The binder covers a patch of an aldehyde-activating protein from Rhodobacterales, where strands bearing aromatic and aliphatic side chains are bordered by loops rich in acidic residues and prolines.

Target sequence: MITLTGACLCGAVTFTHAAPEKLVRCNCAACRRYGALWAHGPLDAIRIRADGPLIRYTRADLDGPEDGGLVFVSCATCGVTTHWEPATPQGDAPYMAVNGALGEPDVQAALPLRHFDGAESWTFTD

The starting design is a helical minibinder of 86 residues: GEERLVEELRRLPPEERERVLRGIAQMFRMAMMSGDIEYFIREYKRMIADRPRLAELLEAYMRELYEERSRALYEQFREFLRRVRQ

Predicted structure:
């Protein structure tokens, strides 16, 4: 069992994922711009601590029904994107993701890396 | 069972019905983006496995929203739904 801990550059926003199984690299327009390696999980496996101001961007770049589905959260002080969460409640077991690129290199190396083609096919390529 | 659930959805104001269907569709998007497919198949089976009318309503909803805008997403939904109903 691997625990993934990470922080933004200035340390004001931190997270712990108690049981990540993999990291996901998505090539869609948002994910490639954030440079993120997503570790998904249910909310009860993830803890976020924010000791400073946050930037929340509700996704609106799709010009369609997917707009407003996810909120990308970044530290307002240093600009680093730490996680996303769904914009609306997802029932009893909401899912979210933390940015594993902010984790220690040895923890990143220990987790399987999967590639998701969110830009076109909506499938994992590996 | 299913007829009661479908009838309750029909009775909702259109905005409320849309909100419910959109929430269910968002769970599918979470399944695809996360790759945690088995988790979400279990969640959907609890909801729709013995309810083919509800599955048809969800498929029609996804077609209306996505077929022209993202054929790939719509086809993945159809395959996902097939696995849920097995």
């Amino acid at each position: 069992m691997i625990t993934l801990t990470g922080a933004c550059l200035c340390g004001a926003v931190t997270f712990t994922h108690a049981a990540p199984e993999k990291l996901v690299r998505c090539n869609c327009a948002a994910c490639r711009r954030y440079g993120a390696l997503w570790a998904h999980g249910p909310l009860d496996a993830i803890r976020i601590r924010a000791d400073g101001p946050l930037i929340r961007y509700t996704r609106a770049d799709l010009d369609g029904p997917e707009d407003g589905g996810l909120v990308f959260v970044s530290c307002a002080t240093c600009g680093v994107t730490t996680h996303w969460e769904p914009a609306t409640p997802q029932g009893d077991a909401p899912y979210m993701a933390v940015n594993g690129a902010l984790g220690e290199p040895d923890v990143q190396a220990a987790l399987p890396l999967r590639h998701f083609d969110g830009a076109e096919s909506w499938t994992f390529t590996d | 069972g299913e007829e009661r659930l479908v009838e309750e959805l029909r009775r909702l104001p259109p905005e409320e019905r849309e909100r419910v269907l959109r929430g269910i569709a968002q769970m599918f998007r979470m399944a695809m983006m996360s790759g945690d497919i088995e988790y979400f198949i279990r969640e959907y089976k609890r909801m729709i496995a013995d309810r083919p009318r509800l599955a048809e309503l969800l498929e029609a909803y996804m077609r209306e929203l996505y077929e022209e805008r993202s054929r790939a997403l719509y086809e993945q939904f159809r395959e996902f739904l097939r696995r849920v109903r097995q």

All structures and effects on binding here are computed, reflecting a prediction model's judgment of the interface rather than any measurement. Each round changes the binder that is the running best and is compared with it.

## Round 1

What do lysine in place of Ser34 and glutamate in place of Gln76 do? The design is predicted to bind far worse. Ser34 makes a backbone hydrogen bond to target Lys22 and fits against target His40 and Tyr95, while Gln76 only grazes the target. A long, positive side chain may suit that spot poorly, but the variant cannot be placed reliably, and neither change can be blamed alone.

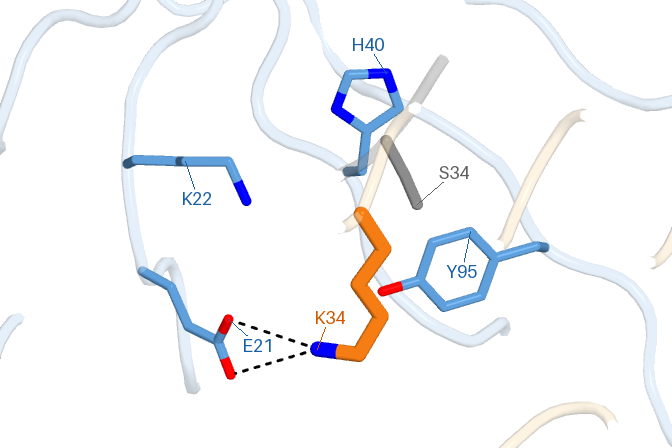
Lysine (orange) in place of Ser34 (gray), with target Glu21, Lys22, His40 and Tyr95 (blue). Here and below, any dashes link polar atoms that lie close in one sampled model; only those that persist from model to model count as bonds in the text.

## Round 2

How do asparagine in place of Gln26 and isoleucine in place of Met30 fare? This pair is predicted to bind better and is carried forward. On helix 2, Gln26 hardly meets the target, whereas Asn26 hydrogen-bonds to target Thr88 and the Gly69 backbone. Met30 lies on target Trp84 and Pro86; Ile30 keeps Trp84 and trades Pro86 for Leu70 and Tyr95. The polar anchoring, the hydrophobic fit or both could be responsible.

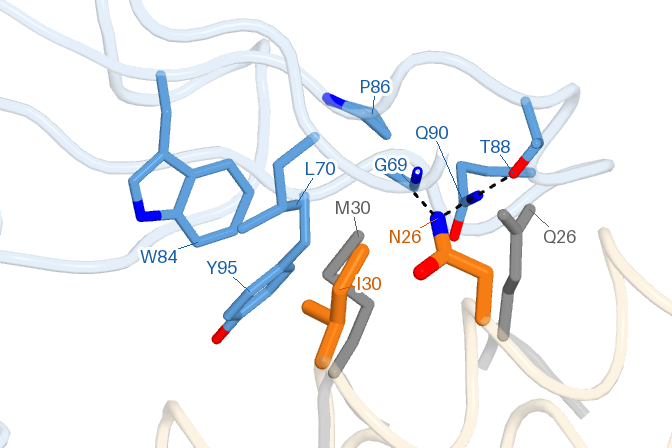
Asparagine in place of Gln26 and isoleucine in place of Met30, with target Gly69, Leu70, Trp84, Thr88 and Tyr95.

## Round 3

What about glutamine in place of Met27? It is predicted to bind worse. Met27 only brushes target Gln90, and the glutamine hydrogen-bonds to it. However, binder Asn26 loses its bond to target Thr88, and binder Glu43 comes near the like-charged target Asp92, costs that may outweigh the gain.

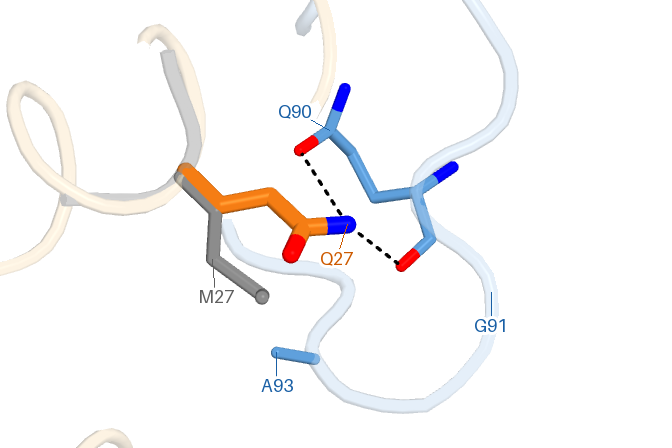
Glutamine in place of Met27, with target Gln90, Gly91 and Ala93.

## Round 4

What follows from asparagine in place of Gly23 and alanine in place of Ile30? Predicted binding is worse. Position 23 stays marginal, but Ala30 gives up the packing on target Leu70 and Trp84 and scarcely reaches Tyr95. Binder Asn26 also loses its hydrogen bonds. Lost hydrophobic bulk is the likelier cause, though the changes are not separated.

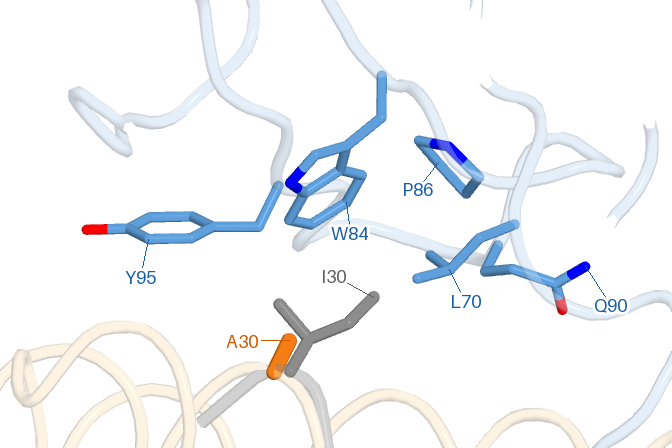
Alanine in place of Ile30, with target Leu70, Trp84 and Tyr95.

## Round 5

Does alanine in place of Glu43 make a difference? The design is predicted to bind better and becomes the running best. Both side chains, on helix 3, merely skim target Ala93, so direct contacts do not explain the gain. Removing a negative charge near target Asp92 may ease repulsion.

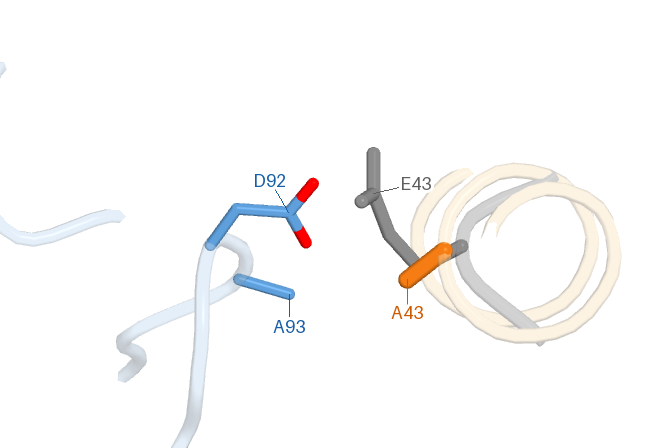
Alanine in place of Glu43, with target Asp92 and Ala93.

## Round 6

What happens with leucine in place of Arg22 and alanine in place of Phe40? Together they are predicted to bind worse. Arg22 hydrogen-bonds to the backbone of target Pro65, while leucine can only rest against that proline. Ala40 loses the contact that the phenylalanine ring makes with target Tyr95. Either loss could matter, despite new packing between binder Ile30 and target Pro86.

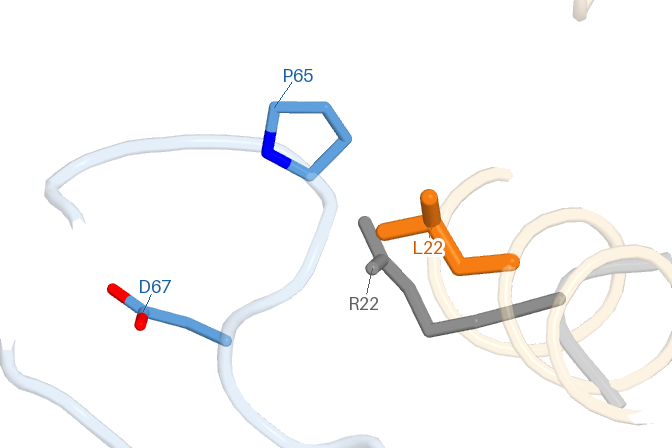
Leucine in place of Arg22, with target Pro65 and Asp67.

## Round 7

How does asparagine in place of Ser70 compare? It is predicted to bind about the same, so serine stays. This binder loop position goes from no lasting contact to a glancing one with target Glu120 and Trp122, probably too little to matter.

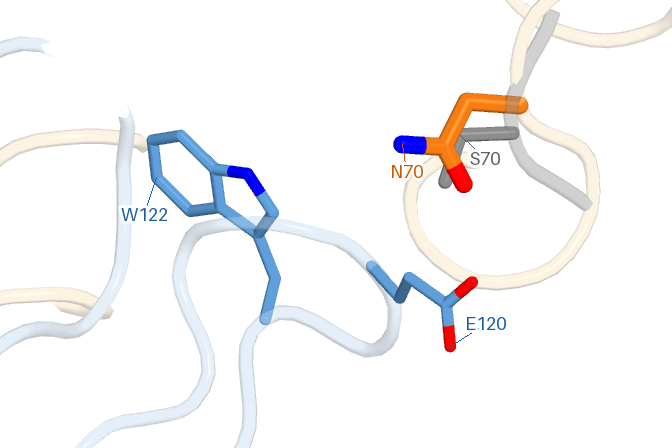
Asparagine in place of Ser70, with target Glu120 and Trp122.

## Round 8

What comes of aspartate in place of Arg51? This variant is predicted to bind better, and the change is kept. Neither residue makes steady contact with the target from this loop, so the contacts leave the benefit of the charge reversal unexplained.

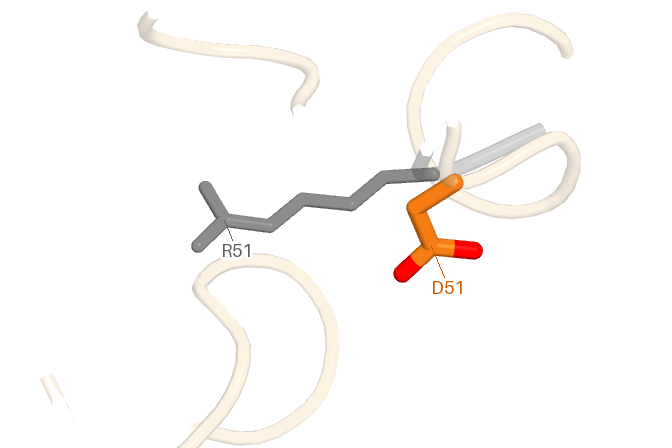
Aspartate in place of Arg51, with no target residue near enough to show.

## Round 9

What is the effect of tryptophan in place of Tyr39? Binding is predicted to be far worse. The tyrosine, on helix 3, lies against target Ala93 and Tyr95, and tryptophan keeps only Tyr95. Binder Arg22 gains a salt bridge to target Asp67, but binder Asn26 and Arg29 lose target Thr88 and Glu66, respectively. The larger ring seems to disturb the wider fit.

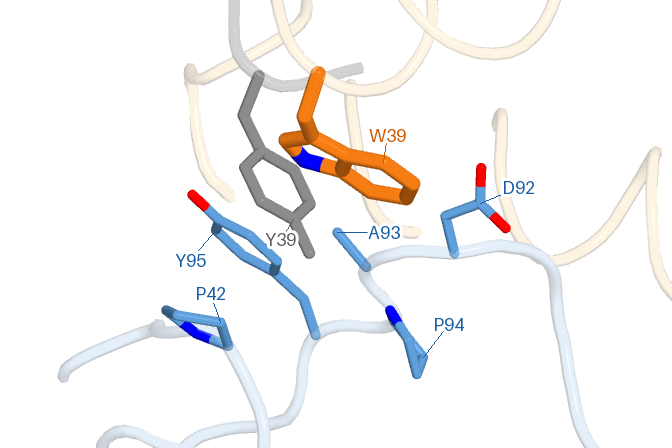
Tryptophan in place of Tyr39, with target Pro42, Ala93 and Tyr95.

## Round 10

And tryptophan in place of Arg29? The result is predicted to bind far worse. Arg29 reaches from helix 2 to target Glu66 and Trp122. Tryptophan keeps Trp122 and adds target Pro65 and Phe116, but leaves Glu66, while binder Leu65 comes off Pro65. A flexible, positive side chain probably suits this acidic edge better than a rigid ring.

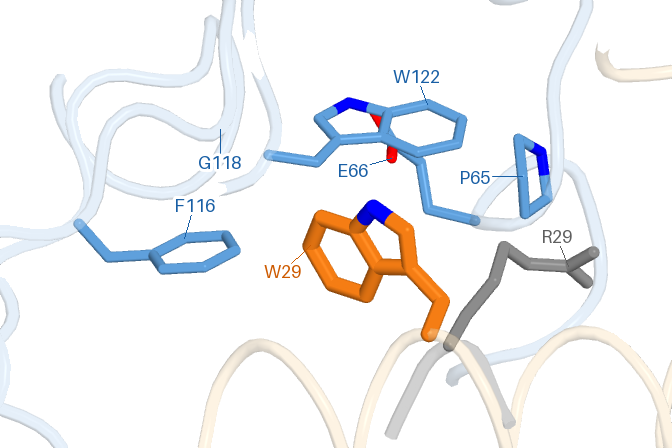
Tryptophan in place of Arg29, with target Pro65, Glu66, Phe116 and Trp122.

## Round 11

Where do glutamine in place of Ser34 and tryptophan in place of Gln76 lead? The pair is predicted to bind far worse. Gln34 retains target Lys22 and His40 but exchanges Tyr95 for Phe124. In the running best, Gln76 hydrogen-bonds to the backbone of target Ser121 and Trp122, and tryptophan forfeits this. The binder shifts, touching the target's Thr88 to Gly91 loop in new places while its own Asn26 comes loose.

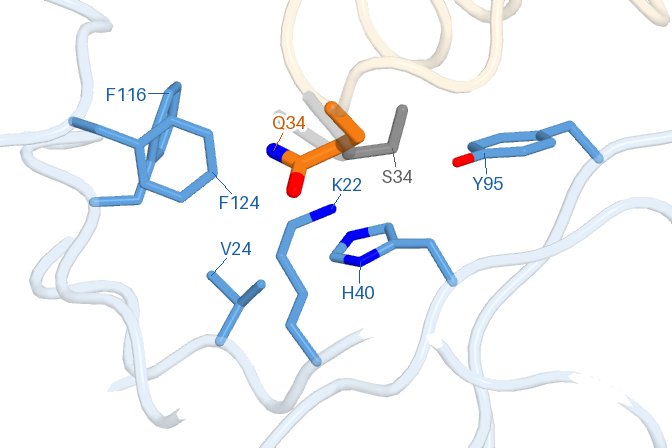
Glutamine in place of Ser34, with target Lys22, His40, Tyr95 and Phe124.

## Round 12

How do leucine in place of Tyr66 and valine in place of Ala72 perform? They are predicted to bind worse. Tyr66, on helix 4, covers target Pro65 and Glu66, while leucine holds neither. Binder position 72 only skims target Ser121 either way, which points to the missing ring without proving it responsible.

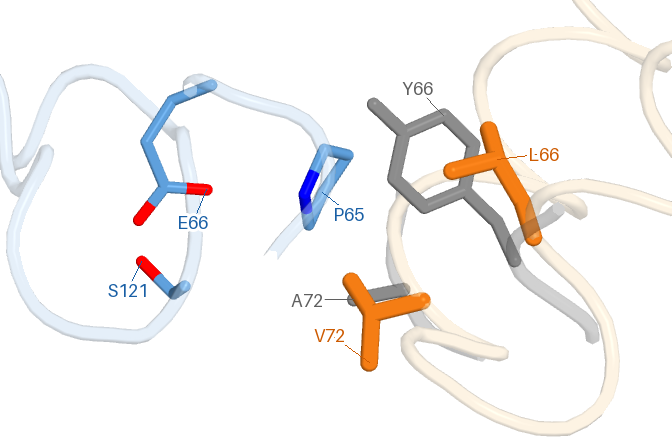
Leucine in place of Tyr66 and valine in place of Ala72, with target Pro65, Glu66 and Ser121.

## Round 13

What does tryptophan in place of Gln76 do alone? It is predicted to bind worse. Helix 5 again loses its bonds to the backbone of target Ser121 and Trp122. Despite some gains elsewhere, binder Arg46 also loses its salt bridge to target Asp92. The drop is smaller than in round 11, suggesting that Gln34 adds harm there.

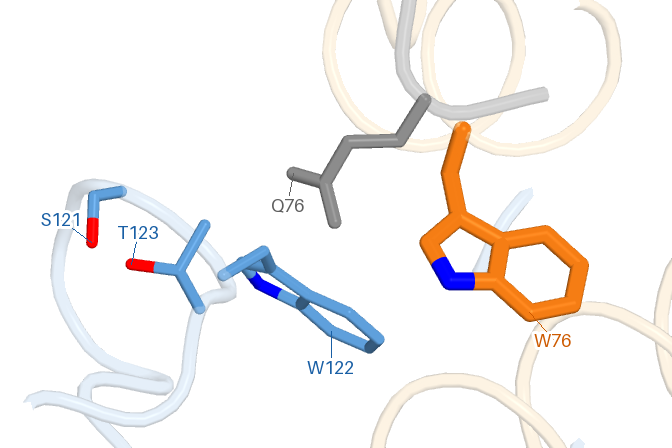
Tryptophan in place of Gln76, with target Ser121, Trp122 and Thr123.

## Round 14

How does the design respond to glutamine in place of Met33? It is predicted to bind far worse. Met33 nestles among target Leu70, Trp84, Phe116 and Trp122. Glutamine hydrogen-bonds to target His40 but keeps only Phe116 from that group. Though similar in size, a polar amide is likely a poor substitute in such a hydrophobic pocket.

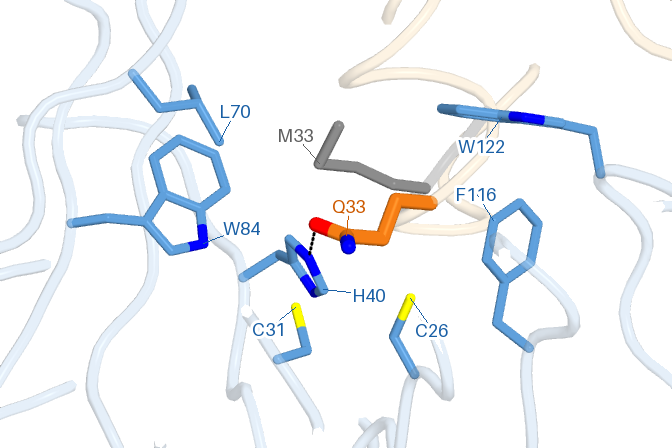
Glutamine in place of Met33, with target His40, Leu70, Trp84, Phe116 and Trp122.

## Round 15

What if the binder has glutamine in place of Asn26? This return to the starting residue is predicted to bind worse. Glutamine still touches target Gly69 but loses the hydrogen bonds to it and to Thr88, perhaps because the extra carbon carries the amide too far. This supports a contribution from Asn26 itself in round 2.

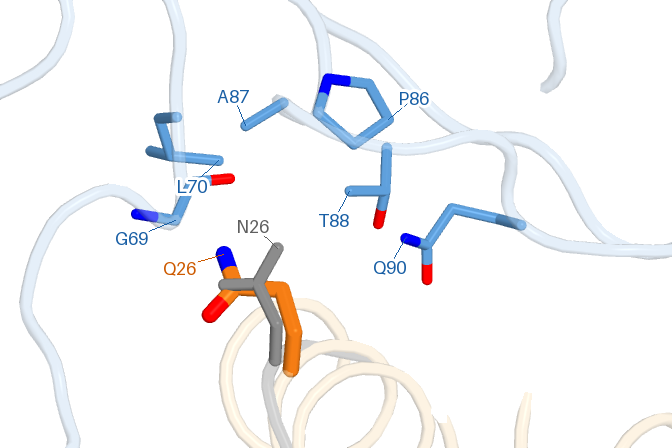
Glutamine in place of Asn26, with target Gly69 and Thr88.

## Round 16

What does threonine in place of Tyr66 bring? The variant is predicted to bind far worse. Like leucine, threonine loses the contacts with target Pro65 and Glu66. A broad aromatic ring stacks well on proline, and the smaller side chains apparently lack the reach.

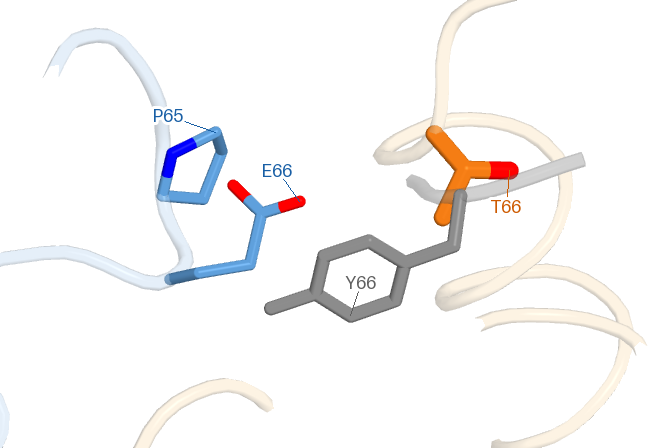
Threonine in place of Tyr66, with target Pro65 and Glu66.

## Round 17

How does methionine in place of Asp36 turn out? Predicted binding is far worse. Although close to the negative target Glu21, this loop aspartate forms a salt bridge with target Lys22 and a hydrogen bond with Tyr95. Methionine instead settles on target His40, Trp84 and Tyr95, the binder shifts, and its Asn26 loses its hydrogen bonds. The aspartate's polar links may hold the binder in register.

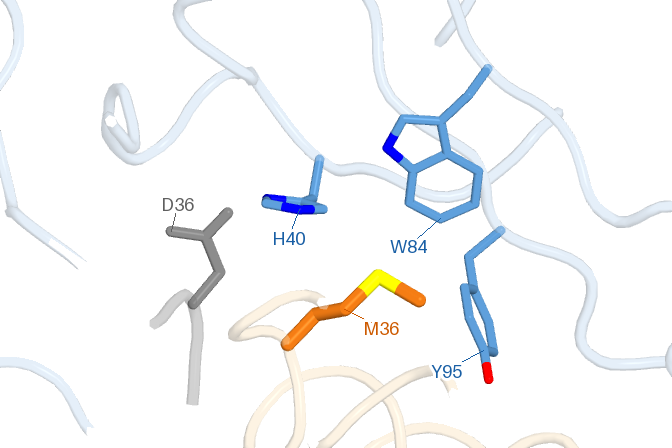
Methionine in place of Asp36, with the old binder overlaid on the new pose, beside target His40, Trp84 and Tyr95.

## What this target wants

The overall best carries asparagine in place of Gln26, isoleucine in place of Met30, alanine in place of Glu43 and aspartate in place of Arg51. It is predicted to bind far better than the start, with a confidently modelled interface.

Final sequence: GEERLVEELRRLPPEERERVLRGIANMFRIAMMSGDIEYFIRAYKRMIADDPRLAELLEAYMRELYEERSRALYEQFREFLRRVRQ

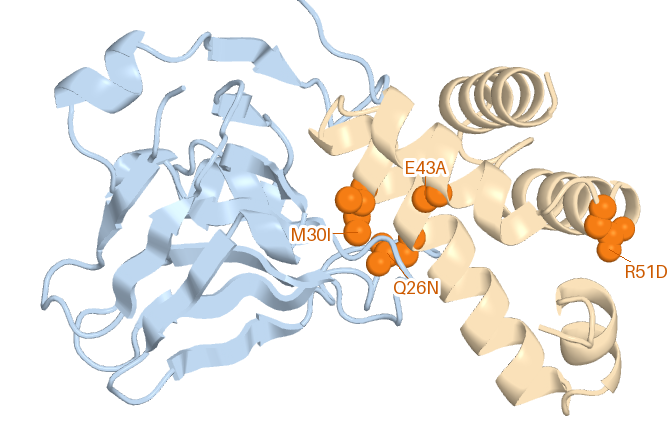
The final complex, with the target pale blue, the binder pale orange and side chains that differ from the start as orange spheres.

The predictions favor a hydrophobic center on helix 2, with binder Ile30 and Met33 against target Leu70 and Trp84, and Met33 also reaching target Phe116 and Trp122. Around it they favor well-fitted polar groups: the binder's short Asn26 amide for target Gly69 and Thr88, its small Ser34 and negative Asp36 by target Lys22, and its Gln76 amide for the target backbone at Ser121 and Trp122.

At the flanks, they favor the binder's aromatic Tyr39 and Phe40 on target Tyr95, its Tyr66 ring on target Pro65, and its positive Arg29 by target Glu66. Alanine is preferred to glutamate at binder position 43, and aspartate to arginine at 51, the latter for no visible reason.

The predictions argue against tryptophan at binder positions 29, 39 and 76, glutamine at 26, 27 and 33, methionine at 36 and smaller side chains at 66. Paired changes also cast doubt on long side chains at 34 and alanine at 30 or 40. New contacts tend not to help predicted binding when they come at the cost of established ones.